The target is a T9SS type A sorting domain-containing protein from Ignavibacteriota.

Target sequence: MVAGFEQINEQAIRDTLASRCLNWLSENVVGIDDQGSLPLAFDLKQNYPNPFNPSTKIAFTLSEKSLTTLKVYDILGNEIITLINEEKPAGTYEVNFDASKLSSGVYLYKLQSNGLVQTRKMLMLK

Starting minibinder: SDEEDEDEEILLSYLPQFERRAEQIRRNPRGISRESREMFLDSLRIILDELEARRARRRARAARRQ

Predicted complex (target, then binder):
């Protein structure tokens, strides 16, 4: 559909995506309770700078030794790059991300370790 | 006017792409990995939540004008 009614198109897209996709997500996700009660040691920080051009730093902390992944995705869920995929001890970390070969836009970065997951968005503006 | 409106315009510009991607996944679920599908849904949730929060703030501002 070509937009000549931008507000109408936005609402229709929201309603369609919400009803079709959220039902699937609800069925496949077991509730993870306790986000507010987690120890301070597992934390994915907002990238800095944000917005960025073309490089930014992503900081995170881990509470215990575990296989850890940090991956970047485009806004449609396609994986762009894996920044970390290795066992890491508990500690504080910082990783550079260089988006010089990417288009301006919103990207997601996801930290996963020891069954814990956090995801954040970042904005690249050339 | 302010940075919030510019950021919202960027988010809104993605909605047609989300709709097309959702339809592609519905028609051919084996054409995408489970991880990519889950990330697509997470991304959609994040964006829709942000847009709804912005809409709520606009409604609150409009109500104060009354």
């Amino acid at each position: 559909m070509v937009a000549g009614f931008e507000q109408i198109n936005e609402q229709a897209i929201r309603d369609t995506l919400a009803s079709r996709c959220l039902n699937w997500l609800s069925e496949n996700v077991v509730g993870i309770d306790d986000q507010g009660s987690l120890p301070l040691a597992f934390d994915l920080k907002q990238n800095y700078p944000n917005p960025f051009n073309p490089s930014t730093k992503i900081a995170f902390t881990l509470s215990e030794k575990s296989l850890t992944t940090l991956k970047v995705y485009d806004i449609l869920g396609n994986e762009i790059i894996t920044l970390i995929n290795e066992e890491k001890p508990a500690g504080t970390y910082e990783v550079n991300f260089d988006a010089s070969k990417l288009s301006s836009g919103v990207y997601l970065y996801k930290l996963q370790s020891n069954g814990l997951v956090q995801t954040r968005k970042m904005l690249m503006l050339k | 006017s302010d940075e919030e409106d510019e950021d919202e315009e960027i988010l809104l510009s993605y909605l047609p792409q989300f709709e097309r991607r959702a339809e592609q996944i519905r028609r051919n679920p084996r054409g995408i990995s489970r991880e990519s599908r889950e990330m697509f849904l997470d991304s959609l949730r994040i964006i829709l939540d942000e847009l709804e929060a912005r809409r709520a703030r606009r409604r609150a501002r409009a109500a104060r004008r009354q």

All structures here are computed models, and every binding outcome is a prediction drawn from them rather than a measurement.

Problem. The first template, meaning the best design so far, is the starting binder. Does E35R+L41N+L48I+R55G improve its predicted binding?

Solution. No, it makes it worse, and the template stays. In the binder's second helix, Arg35 loses glutamate's salt bridge to target Lys71 and hydrogen bond to Tyr73, while Gly55 loses a hydrogen bond to target Gln11. These losses may outweigh Asn41's new hydrogen bonds to target Trp24 and Asn28, and Ile48's packing against Cys21 and Leu22.

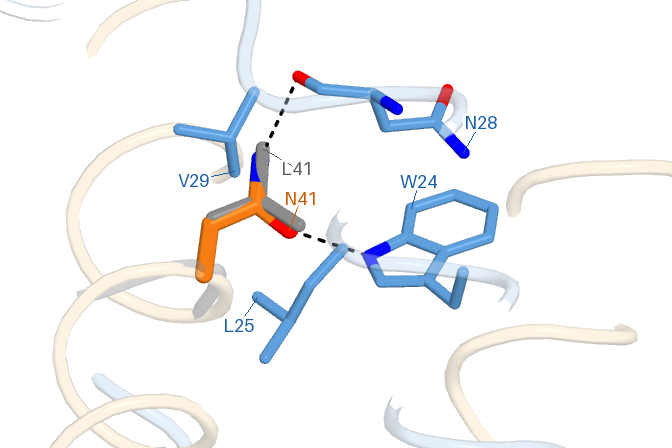
L41N beside target Trp24, Leu25, Asn28 and Val29, with the old side chain gray, the new one orange and target residues blue. In every panel, a dashed line is a polar contact in that particular model; some don't hold up in repeat predictions, and the text doesn't count them.

Problem. What happens to predicted affinity when S36W+M39A is introduced?

Solution. It falls sharply, and no reliable complex emerges. In the template's second helix, Met39 lies against target Tyr73, Gly77 and Leu108, and Ser36 grazes Gly77. Alanine may leave a gap, or tryptophan may crowd the target's loop.

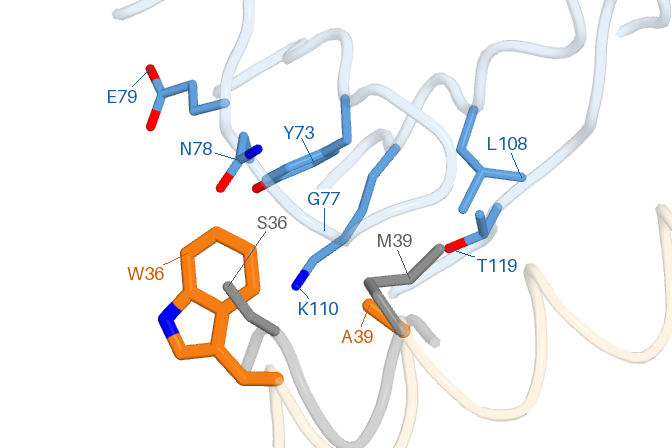
M39A and S36W near target Tyr73, Gly77 and Leu108.

Problem. Say we engineer L11F+E23R+F40P+I47A into the binder. Is a gain, a loss or no real change predicted?

Solution. A large loss, with no dependable placement of the binder. The edits remove Phe40 and Ile47, which cover target Leu76 and Ile75, and proline probably disrupts the second helix. The first-helix positions, 11 and 23, had little or no contact.

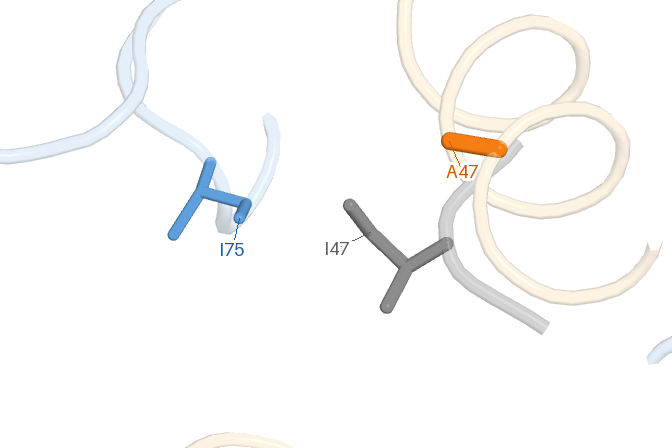
I47A near target Ile75.

Problem. Does I32V+D42I+S43A+R64A leave predicted binding intact?

Solution. No, it impairs it. Binder Ala43 still touches target Ile75 but lacks the hydroxyl that bonded to its backbone, a plausible cost. Ile42 gains packing against target Ile32 and Thr119, while binder positions 32 and 64 stay out of contact.

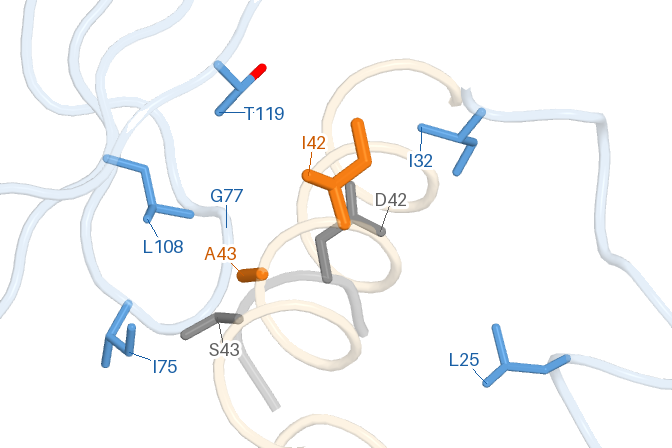
S43A and D42I near target Ile32, Ile75 and Thr119.

Problem. Is P16I+S36L+R37F+M39L predicted to gain affinity?

Solution. No, it reduces affinity greatly and leaves the binding mode uncertain. Of the replaced binder residues, only Met39 had substantial contact. Branched leucine may fit its site poorly, though position 36 again changes alongside it.

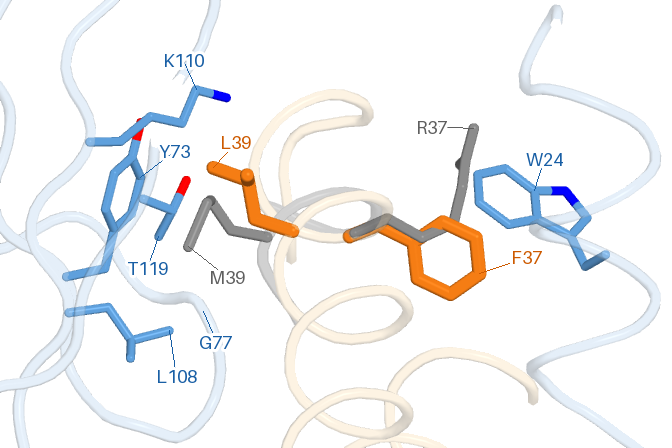
M39L and R37F near target Trp24, Tyr73 and Leu108.

Problem. Does S36K+E50D improve predicted binding?

Solution. Yes, greatly, and this becomes the template. Where Glu50 had no lasting contact, the binder's shorter Asp50 packs against target Lys121 and forms a salt bridge with it. Lys36 only brushes the target's Leu76–Asn78 loop. The charge pair is an appealing explanation, but contacts also change elsewhere and neither edit is tested alone.

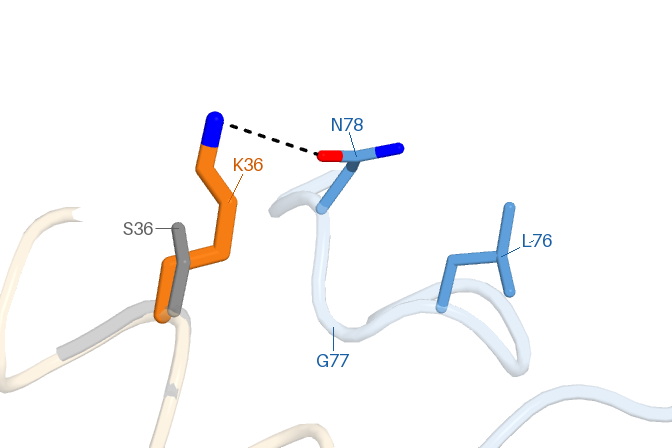
S36K beside target Leu76, Gly77 and Asn78.

Problem. What happens to modeled affinity with Y14D+A53I?

Solution. It drops steeply, and the binder shifts. First-helix Tyr14 packed against target Ile75 and Val106 and hydrogen-bonded to the Val106 backbone, whereas Asp14 scarcely reaches Ile75. A short, charged side chain probably suits this greasy patch poorly. Position 53 makes no contact either way.

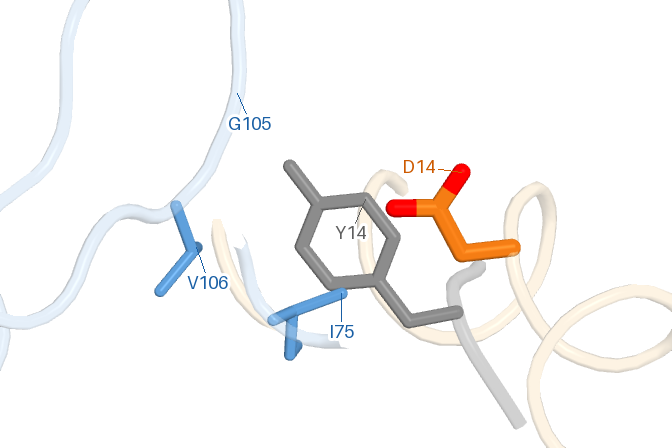
Y14D near target Ile75, Gly105 and Val106.

Problem. Say we introduce D7I+I46V. Should we expect a gain, a loss or no real change?

Solution. A large predicted loss. Binder Ile7 keeps aspartate's contact with target Leu123 and adds Pro51. Val46 keeps isoleucine's contacts with target Thr119 and Lys121 and adds Leu108. Binder Leu44 loses target Leu25, but the contacts do not readily explain so large a drop.

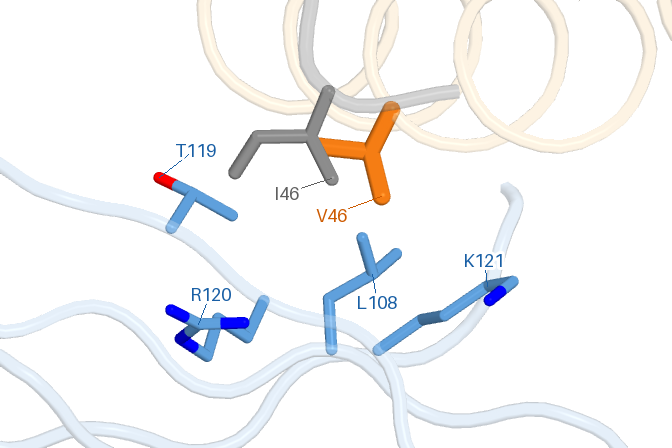
I46V near target Leu108, Thr119 and Lys121.

Problem. Does A22L+I46V leave modeled binding intact?

Solution. No, it impairs it badly, and the binder moves. Leu22, in the first helix, loses alanine's packing and backbone hydrogen bond with target Trp24. Val46 again touches the target strands around Leu108 and Lys121. Its presence in both this step and the last casts suspicion on the shorter side chain.

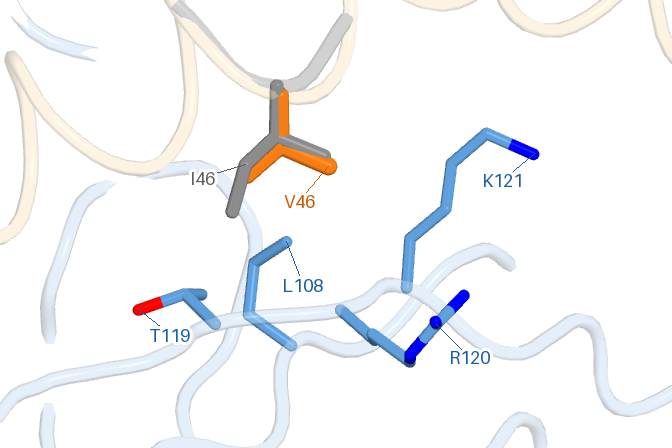
I46V beside target Leu108, Thr119, Arg120 and Lys121.

Problem. Is E6R+D7I+Q17R+D42I predicted to gain affinity?

Solution. Yes, affinity improves, and all four edits enter the template. Binder Ile7 lies against target Leu123 and Leu125, and Ile42 against target Ile32, so nonpolar side chains replace acids on nonpolar surfaces. Arg6 has no steady contact, and Arg17 has only glancing ones. Both isoleucines appeared in earlier losing steps, so their benefit is uncertain or depends on context.

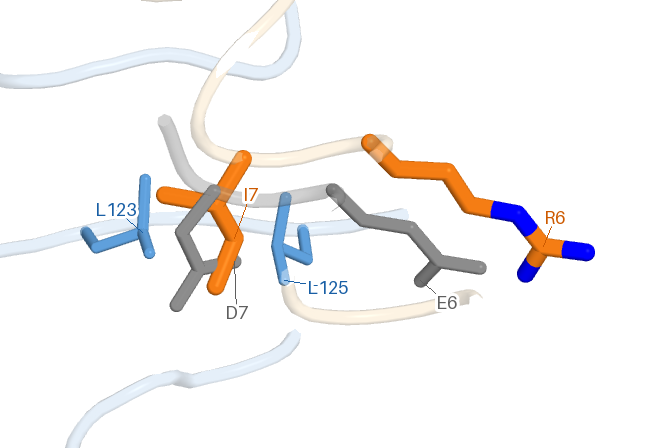
D7I and E6R near target Leu123 and Leu125.

Problem. Does R26Y+E35K+F40Y+L41M improve predicted binding?

Solution. No, it makes it much worse and displaces the binder. Glu35 paired with target Lys71 and Lys110, whereas Lys35 puts a positive charge beside Lys71, probably repelling it. Binder Tyr40 retains target Leu76, Met41 grazes target Trp24, and Tyr26 makes no contact.

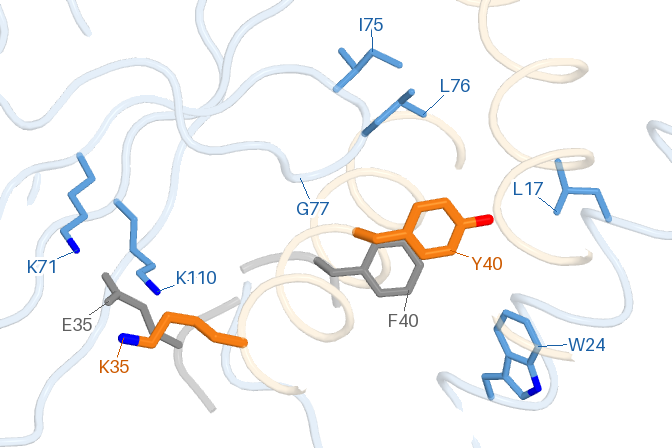
E35K and F40Y near target Lys71, Leu76 and Lys110.

Problem. What happens to predicted affinity when A22R+I47V is introduced?

Solution. It holds about steady, so the template stays. Binder position 22 has no steady contact before or after. Val47 gives up isoleucine's packing against target Val106, which appears dispensable here, perhaps because binder Ile42 now reaches target Leu108.

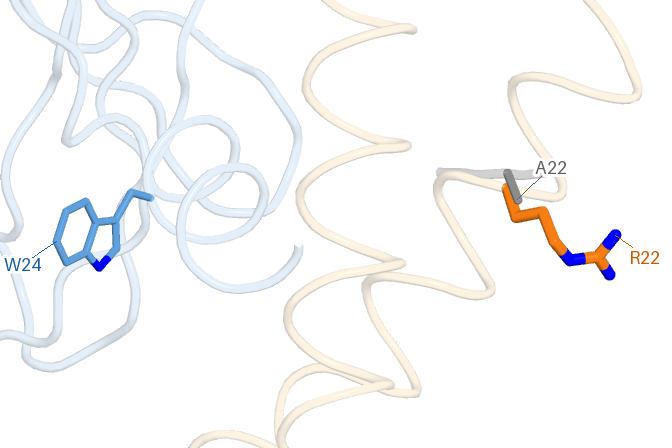
A22R near target Trp24.

Problem. Say we make F18M+A22R. Do the models give a gain, a loss or no real change?

Solution. No real change, and the edits are not kept. First-helix Met18 rests on target Ile75 as phenylalanine did, suggesting that a flexible hydrophobic chain can replace the ring. Binder Arg22 again finds no partner.

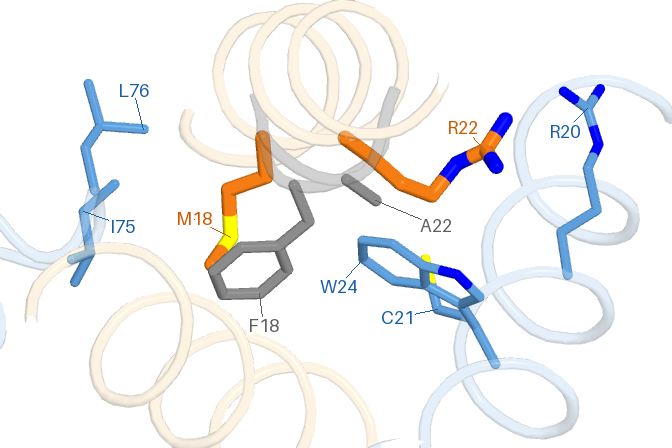
F18M and A22R near target Trp24, Ile75 and Leu76.

Problem. Does I46V+R54F leave predicted binding intact?

Solution. No, it weakens it severely. Binder Ile46 packed against target Lys121, but Val46 only skims it and Leu108. Binder Tyr14 also loses its hydrogen bond to target Val106, while position 54 remains out of contact. Valine at 46 has now accompanied three large losses with different partners, suggesting that isoleucine's extra carbon matters.

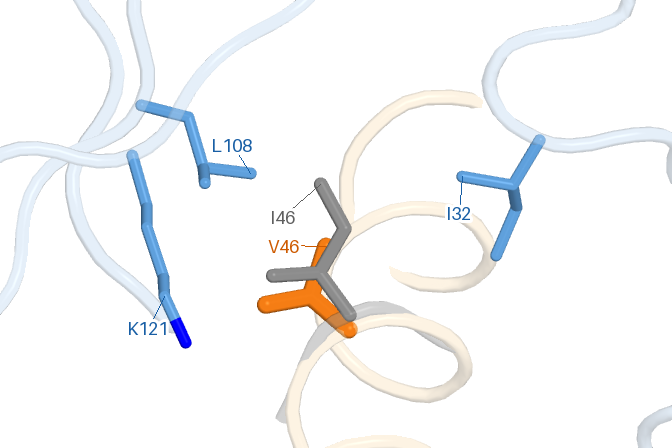
I46V near target Ile32, Leu108 and Lys121.

Problem. Is L11I+A22S+R26K+D50E expected to gain affinity?

Solution. No, predicted affinity is reduced. Binder Glu50 keeps the salt bridge to target Lys121 but loses aspartate's packing, and Ile11 loses a faint contact with target Val106. Ser22 and Lys26 gain contact with target Trp24, evidently without compensating. The shorter acid may fit better at 50.

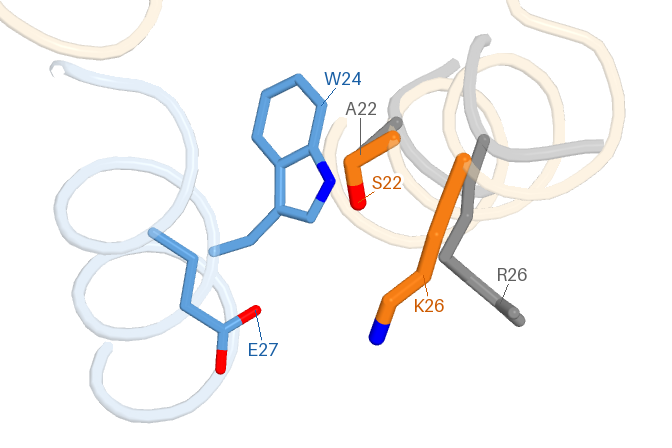
A22S and R26K near target Trp24 and Glu27.

Problem. Does R17I+R21I+F40Y+S43L improve modeled binding?

Solution. No, it makes it far worse, and the binder is repositioned. Ile21 cannot make arginine's hydrogen bonds to target Leu76 and Asn78, and Leu43 loses serine's bond to the target's Ile75 backbone. Tyr40 loosens its contact with target Leu76. Ile17 and Leu43 add packing, but this target loop seems to need polar partners too.

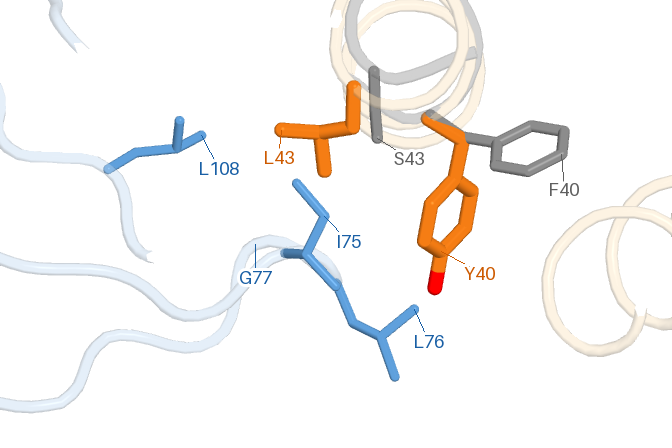
S43L and F40Y beside target Ile75, Leu76 and Leu108.

Problem. What happens to computed affinity with M39Y+L48I?

Solution. It falls a long way. Binder Tyr39 keeps most of methionine's neighbors and bonds to the target's Asp74 backbone, but loses Lys110. Ile48 touches target Arg14 instead of Cys21 and Leu22. The binder shifts and its Glu35 loses the salt bridge to target Lys71, perhaps because the rigid ring needs more room.

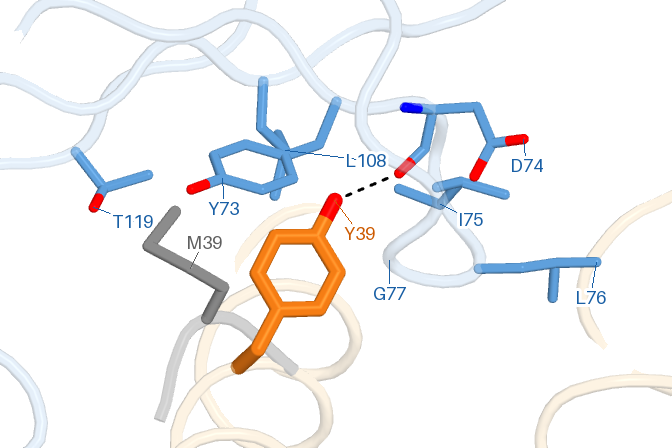
M39Y near target Tyr73, Asp74 and Leu108.

Problem. Say we engineer in L12E+F18K+L41K+D50E. Is the prediction a gain, a loss or no real change?

Solution. A large loss, without a trustworthy complex. Charges replace binder Leu12, Phe18 and Leu41, which touched target Arg14, Ile75 and, lightly, Leu25. Lysine beside Ile75 seems especially unfavorable, though the acid facing target Lys121 is lengthened too.

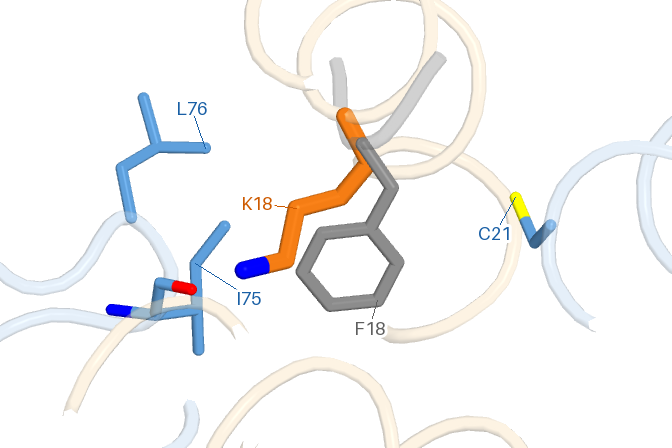
F18K near target Cys21, Ile75 and Leu76.

Problem. Does D2P+L12E+Y14D+A22R leave predicted binding intact?

Solution. No, it impairs it heavily, and the binder shifts. Asp14 touches target Ile75 but loses tyrosine's packing and hydrogen bond with Val106, echoing the earlier Y14D step. Glu12 loses leucine's contact with target Arg14 and forms no salt bridge in exchange. Binder positions 2 and 22 make no contact.

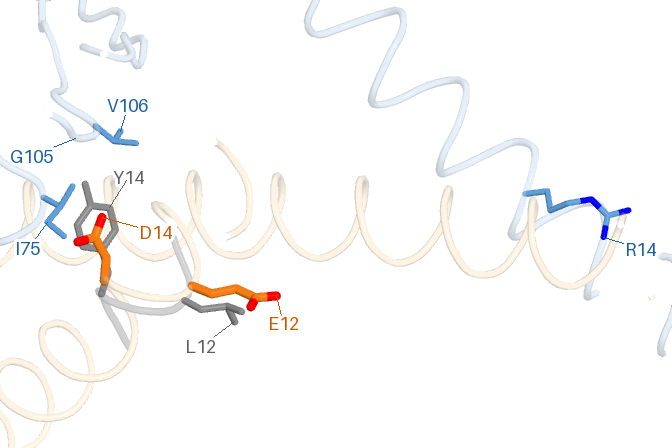
Y14D and L12E near target Arg14, Ile75 and Val106.

The best design carries E6R+D7I+Q17R+S36K+D42I+E50D. It has a confidently modeled interface and is predicted to bind far better than the starting binder.

Final sequence: SDEEDRIEEILLSYLPRFERRAEQIRRNPRGISREKREMFLISLRIILDDLEARRARRRARAARRQ

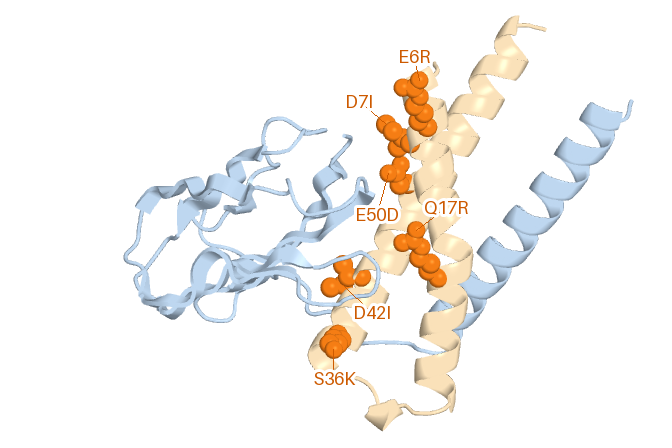
The final complex, with the target pale blue, the binder pale orange and side chains that differ from the start as orange spheres.

Because edits always come in groups, each position's role is an inference. The predictions favor hydrophobic cover around target Ile75, Leu76 and Val106, from binder Tyr14, Phe40 and either phenylalanine or methionine at 18. They also favor hydrogen bonds into the target's Ile75–Asn78 loop from binder Arg21 and Ser43, with Lys36 alongside. The target's strands appear to suit flexible Met39 against Tyr73 and Leu108, Ile46 against Lys121, and acids facing the lysines: Glu35 for Lys71 and Lys110, and Asp50 for Lys121. Binder Ile7, Ile42 and Leu48 extend the nonpolar contact, while 22 tolerates arginine and 47 tolerates valine.

The predictions disfavor a positive charge at binder position 35, charges at 14 or 18, proline at 40, valine at 46, and the replacements tried for Met39 and Ser43. Added packing does not appear to make up for lost hydrogen bonds and salt bridges.